Designing a minibinder against a DinB family protein

How does a small protein grip a surface where oily and charged side chains lie side by side? It has to cover the nonpolar groups while leaving each polar group either a partner or access to water. That is the problem posed by a largely helical site on our target, a DinB family protein from Cytophagales. Every structure and binding effect described here comes from computation, and none was measured.

Target sequence: MITKSTAKMKDQLKDWFSYNHEANERFMEILTRGEGVPDKPLSLLSHILNAHQIWLDRIYTTGSTSRKPWQQIERVDLAATNNEVYQQTGVYLQAERFGMGLQRPITYSNTQGVRFENTIQEIYMHILFHSAYHRGQIALLLREQGIDPPLSDYIFFKRELQSTTQRSA

Starting binder, 85 residues: MIEEEKKALEKFKGRDPKYLLYFAKALKKFLEHSMDPKDKEMLEEFLEFLEELKEFVKEYFPGEEEIMKVVEESIEIVEEYLAAQ

This is the structural model for those sequences.
Amino acid sequence: MITKSTAKMKDQLKDWFSYNHEANERFMEILTRGEGVPDKPLSLLSHILNAHQIWLDRIYTTGSTSRKPWQQIERVDLAATNNEVYQQTGVYLQAERFGMGLQRPITYSNTQGVRFENTIQEIYMHILFHSAYHRGQIALLLREQGIDPPLSDYIFFKRELQSTTQRSA
Amino acid sequence: MIEEEKKALEKFKGRDPKYLLYFAKALKKFLEHSMDPKDKEMLEEFLEFLEELKEFVKEYFPGEEEIMKVVEESIEIVEEYLAAQ
Repeated sequence: MITKSTAKMKDQLKDWFSYNHEANERFMEILTRGEGVPDKPLSLLSHILNAHQIWLDRIYTTGSTSRKPWQQIERVDLAATNNEVYQQTGVYLQAERFGMGLQRPITYSNTQGVRFENTIQEIYMHILFHSAYHRGQIALLLREQGIDPPLSDYIFFKRELQSTTQRSA
Repeated sequence: MIEEEKKALEKFKGRDPKYLLYFAKALKKFLEHSMDPKDKEMLEEFLEFLEELKEFVKEYFPGEEEIMKVVEESIEIVEEYLAAQ
């Protein structure tokens, strides 16, 4: 049954977006801690969050969005923005439970007006990969300034969940 | 199917109503663009869930007119699809 395969992928996406949210929080905590953090890491974090929202809007609205890819998000709004895109993603994934929605193609245009088509599942995967790519750029910039980046690899997130589960047993 | 989706509605209790609105709008968009209007069994299951959602909105989100409007519009679409069988 196609529904069984879709339910497995939906649960996997929920897990991956839970990781993505935590990874963003860890970078955000470091980037908002002091007054000396340069603008470029903050711009990259804003870009991660703006791109996430833009892709959700392409799927679930008429494609209209108030966000621009490189728009600066105020430092005080970063945590709320990260929570908002994460909560929207969870709600939208719940709504996809009623059908074969992850395989539905979405037609969209890039900034040059060229049209493309991708499935909703491909778009969700893109959000995750794109976010990890830019977090890598932030980590490099932090190291160049002598700041240790957070532990944010996916496998460390999974190890922490295993340790927490074993402790609460 | 309906029992698991009923349980999922509990997650909206006590949260900002905007999240239930996002959910309702996503359901409507799925219905408009992805639901097979000839799949009577699926449509009837969807309608049953939408009626449950309507009662949930009445009980836990009274006065949320936009949410109710979106749910009622979704019910109308399903009923139109069923009537066309």

The binder's first two helices supply most of the starting interface. They cover the target's nonpolar Val91, Ala95 and Phe98, while polar side chains meet its Glu84, Gln87, Arg97 and Arg104. Each round makes one swap in the best design so far and is judged against that design.

Binder Lys29, in the second helix, lies against target Tyr60 and Thr61 and hydrogen-bonds to the Thr61 backbone. What does K29N do?

Result: The swap is predicted to be advantageous and is kept. Asn29 gives up Tyr60 but hydrogen-bonds to target Thr61 and Arg104. A short, neutral amide may suit the neighborhood of an arginine better than another positive charge does. Contacts also change elsewhere, with binder Phe23 gaining target Met100 and binder Glu5 losing its salt bridge to target Arg97, so the cause may not be purely local.

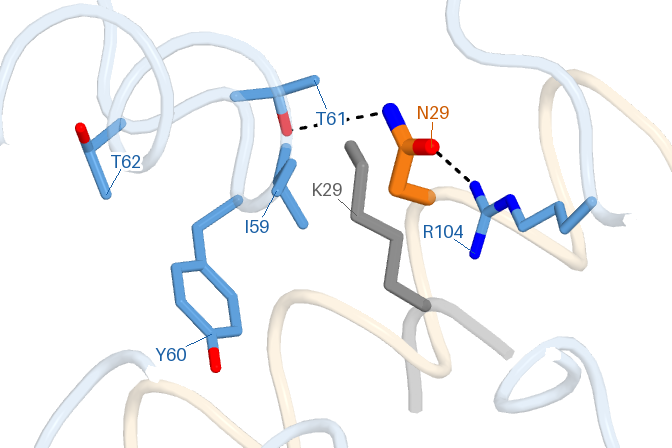
K29N, with the old side chain in gray, the new one in orange, and target residues including Tyr60, Thr61 and Arg104 in blue. The close-ups each come from a single predicted structure, whose polar contacts are dashed; the text goes by what most predictions agree on, which may be fewer bonds.

One turn back, binder Ala26 rests on target Tyr60 and Met100. How does A26T fare?

Result: Predicted binding is weaker, so alanine stays. Thr26 reaches the same side chains, but binder Tyr22 loses touch with target Thr62. Threonine's branched side chain may crowd the interface, and it is also less suited to a helix.

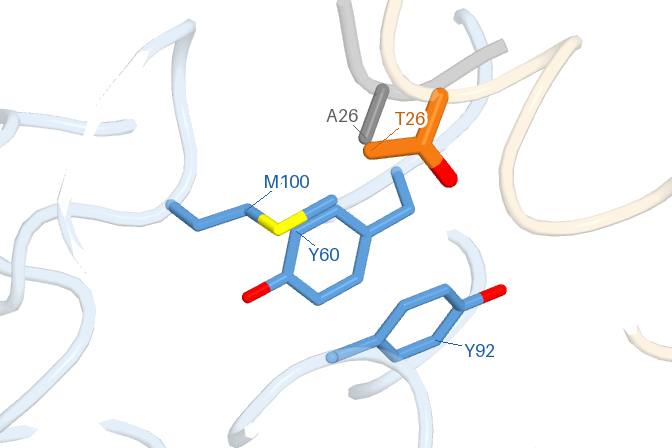
A26T beside target Tyr60, Tyr92 and Met100.

What about an aromatic ring at the same position, A26Y?

Result: This is predicted to be severely damaging and is dropped. The binder can no longer be placed reliably on the target, leaving no new contacts to read. The ring probably needs more room than the alanine's niche offers.

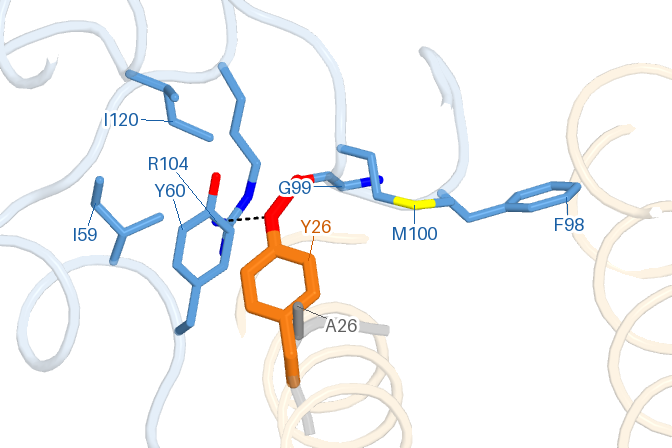
A26Y among target residues including Tyr60, Met100 and Arg104.

Binder Glu5, in the first helix, leans on target Arg97 and Phe98. What follows from E5F?

Result: Predicted binding is stronger, and Phe5 is carried forward. It lies against target Phe98, and the binder shifts so that its Met1, Glu4 and Ala8 meet that ring too, while a few other contacts lapse. The glutamate had already lost its salt bridge, so trading its charge for nonpolar cover around Phe98 plausibly costs little and gains more.

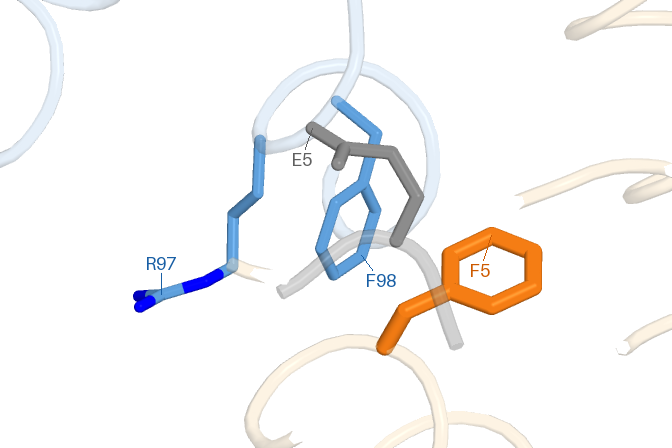
E5F next to target Arg97 and Phe98.

Binder Ser34, at the end of the second helix, hydrogen-bonds to target Arg104. What is the effect of S34G?

Result: The swap is predicted to be neutral, and the best design so far retains serine. Gly34 only grazes target Met100 and Arg104, while binder Asn29 picks up a hydrogen bond to Arg104. Either the serine's bond contributes little or the asparagine makes up for it.

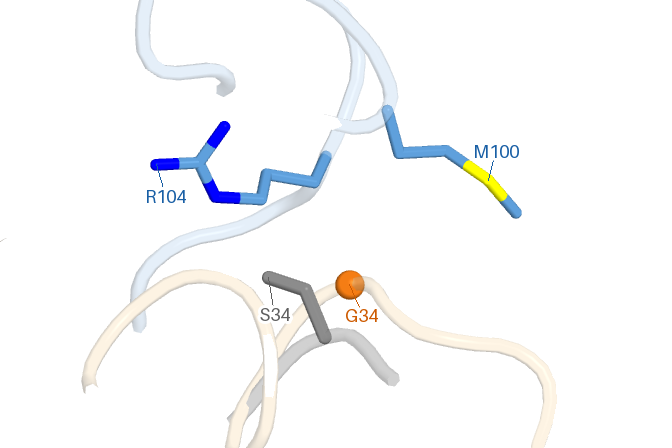
S34G with target Met100 and Arg104.

In the first helix, binder Phe12 covers target Val91. Where does F12T lead?

Result: Predicted binding is much weaker, and phenylalanine remains. No dependable bound arrangement emerges. A small, polar threonine presumably cannot reach and shield the valine as the ring does.

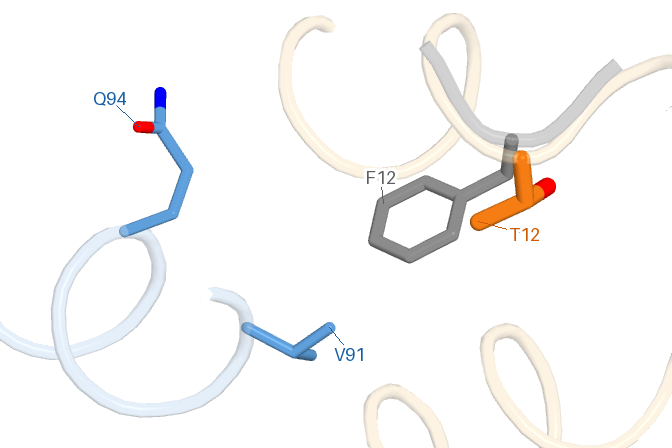
F12T near target Val91 and Gln94.

Binder Met42, in the third helix, just brushes the target's own Met1. What would you expect of M42R?

Result: It is predicted to be beneficial, and Arg42 joins Asn29 and Phe5 in the best design so far. The arginine makes only glancing contact with target Gly99 and Met100, so the contacts do not explain the gain.

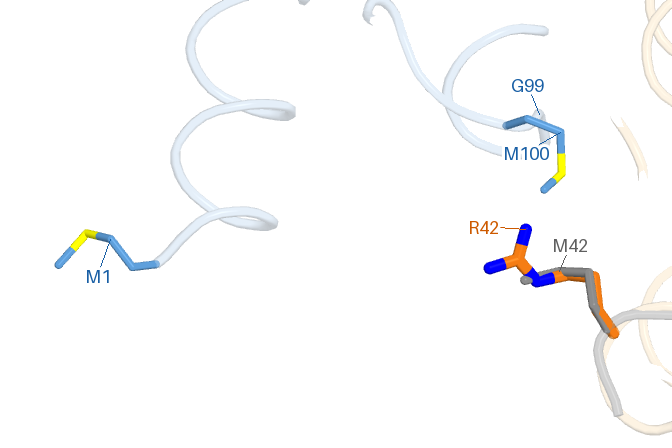
M42R with target Met1, Gly99 and Met100.

From the loop between the first two helices, binder Arg15 hydrogen-bonds to target Gln87. What happens with R15P?

Result: Proline is predicted to be highly deleterious and is not adopted. The variant has no trustworthy placement on the target. Proline cannot donate the hydrogen bond, and its rigid backbone may also distort the loop.

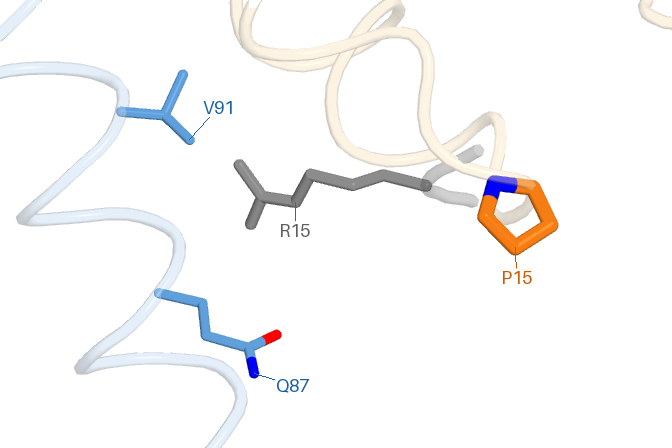
R15P beside target Gln87 and Val91.

At the tip of the binder, Met1 rests against target Phe98. How does M1Y compare?

Result: Predicted binding is weaker, so methionine stays. Tyr1 merely skims target Ile2 and Phe98. A flexible chain seems to settle against the ring more readily here than a rigid aromatic group does.

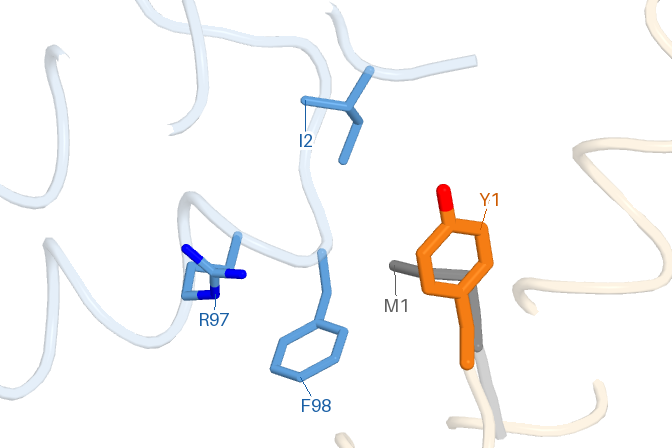
M1Y with target Ile2, Arg97 and Phe98.

Returning to the binder's loop, what does R15H bring?

Result: The swap is predicted to be damaging, though less so than proline, and is set aside. His15 holds no lasting contact with the target. Histidine can form hydrogen bonds, but it is probably too short to reach target Gln87 as arginine does.

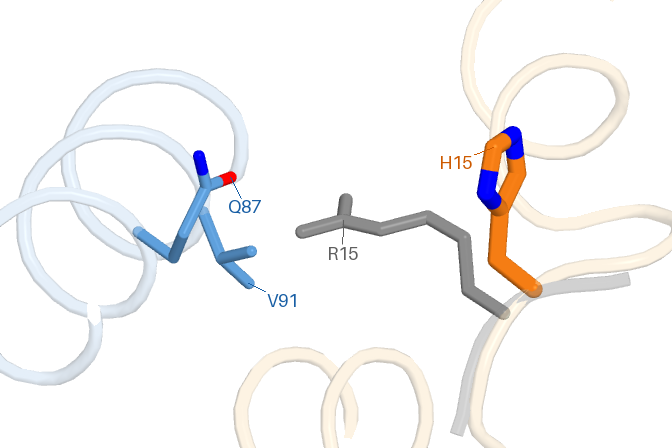
R15H beside target Gln87 and Val91.

Binder Ala26 now sits against target Tyr60 and Tyr92. What of a long, flexible side chain there, A26R?

Result: Predicted binding is far weaker, and alanine again remains. The complex cannot be modelled with any certainty. Burying a charge may add to the cost, but the simplest reading of threonine, tyrosine and arginine together is that space here is tight.

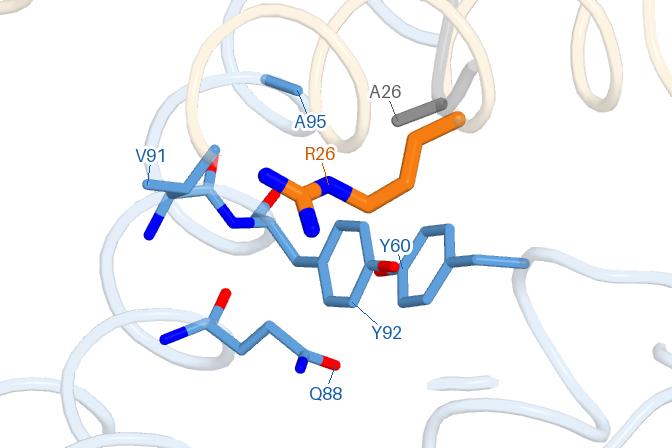
A26R laid onto the earlier design's pose, with target residues including Tyr60, Tyr92 and Ala95.

Binder Ser34 still faces target Met100 and Arg104. What comes of making it acidic, with S34E?

Result: This is predicted to be strongly deleterious and is discarded. Glu34 touches both target residues and forms a salt bridge with Arg104, so the contacts alone do not account for the loss. Since glycine is tolerated, glutamate's bulk or the cost of stripping water from its charge may outweigh the pairing.

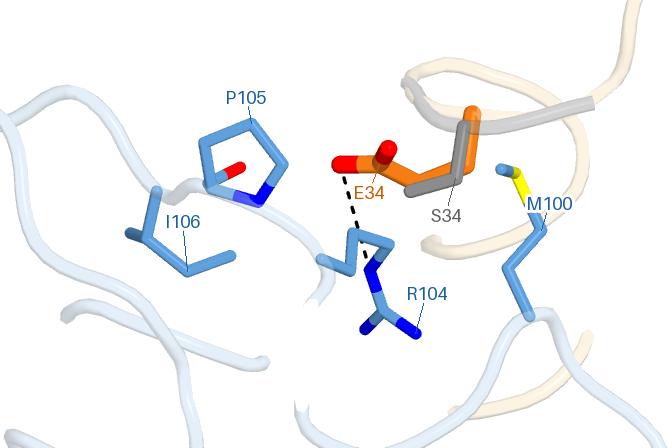
S34E with target Met100, Arg104, Pro105 and Ile106.

Binder Phe30, in the second helix, touches target Ala95, Glu96, Phe98, Gly99 and Arg104. How does F30L turn out?

Result: Leucine is predicted to be damaging, so the ring stays. Leu30 loses target Ala95 and Phe98, although binder Asn29 gains a hydrogen bond to target Arg104. Leucine is also nonpolar, but it apparently lacks the breadth to span this patch.

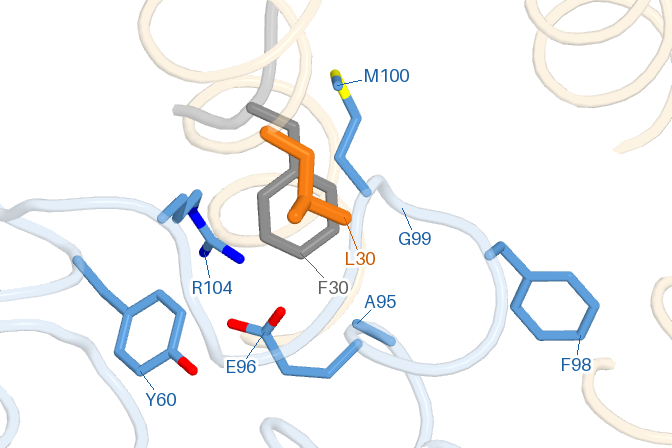
F30L among target residues including Ala95, Glu96, Phe98 and Arg104.

Binder Phe46, in the third helix, now lies at the fringe of target Phe98. What does F46L do?

Result: Predicted binding is weaker, and the swap is not kept. Leu46 is just as marginal a partner for Phe98, and binder Ser34 even gains contact with target Arg104, so the interface offers no clear reason. Perhaps the ring supports the binder's own core.

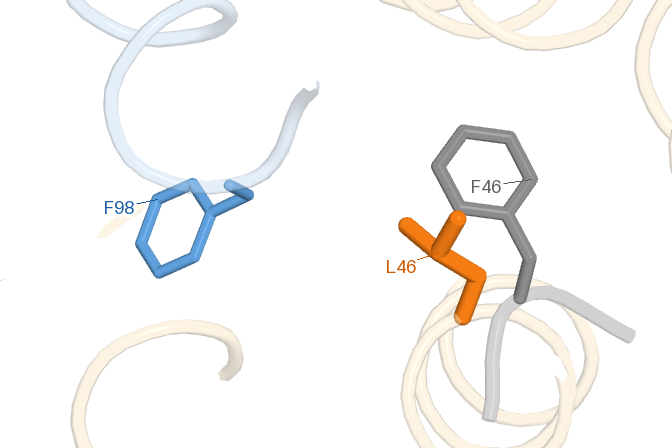
F46L near target Phe98.

What if the binder begins with phenylalanine, M1F?

Result: The swap is predicted to be deleterious, and methionine is retained. Phe1 scarcely reaches target Phe98, against which the methionine lay. Tyrosine behaves similarly, which suggests that the trouble is the ring's shape more than the hydroxyl.

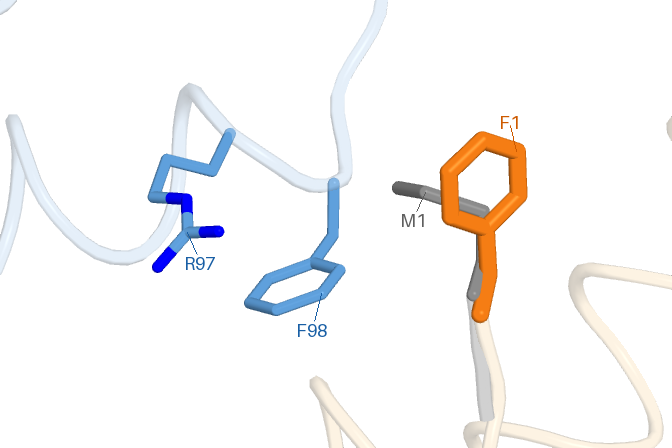
M1F next to target Arg97 and Phe98.

The best design overall carries E5F/K29N/M42R. Its predicted binding is much stronger than that of the starting binder, and its interface is modelled with confidence.

Final sequence: MIEEFKKALEKFKGRDPKYLLYFAKALKNFLEHSMDPKDKERLEEFLEFLEELKEFVKEYFPGEEEIMKVVEESIEIVEEYLAAQ

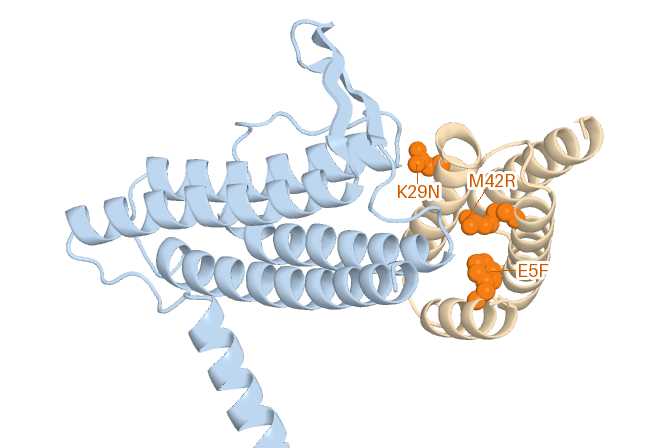
The whole final complex, with the target in pale blue, the binder in pale orange and the side chains of E5F/K29N/M42R as orange spheres.

So what does this target want from a binder? The predictions favor a nonpolar enclosure for target Phe98, built here from binder residues including Met1, Phe5, Ala8, Phe23, Phe30 and Phe49. Shape matters within it: phenylalanine is preferred to glutamate at binder position 5 and to leucine at 30, yet flexible methionine is preferred to either ring tried at 1. They also favor a large nonpolar side chain at 12, over target Val91, and a very small one at 26, against target Tyr60 and Tyr92.

Around that center, the predictions favor a long hydrogen-bond donor at binder position 15 for target Gln87, a small residue at 34 beside target Arg104, and asparagine over lysine at 29, which in the final model bonds to the backbone of target Ile59. Binder Lys18, Tyr19 and Tyr22 pair with target Glu84, though no swap tests them. Arginine at 42 and phenylalanine at 46 are favored despite little direct contact. The changes most to avoid, by these predictions, are bulk at binder position 26, a small polar residue at 12, proline at 15 and glutamate at 34, even though it offers a salt bridge.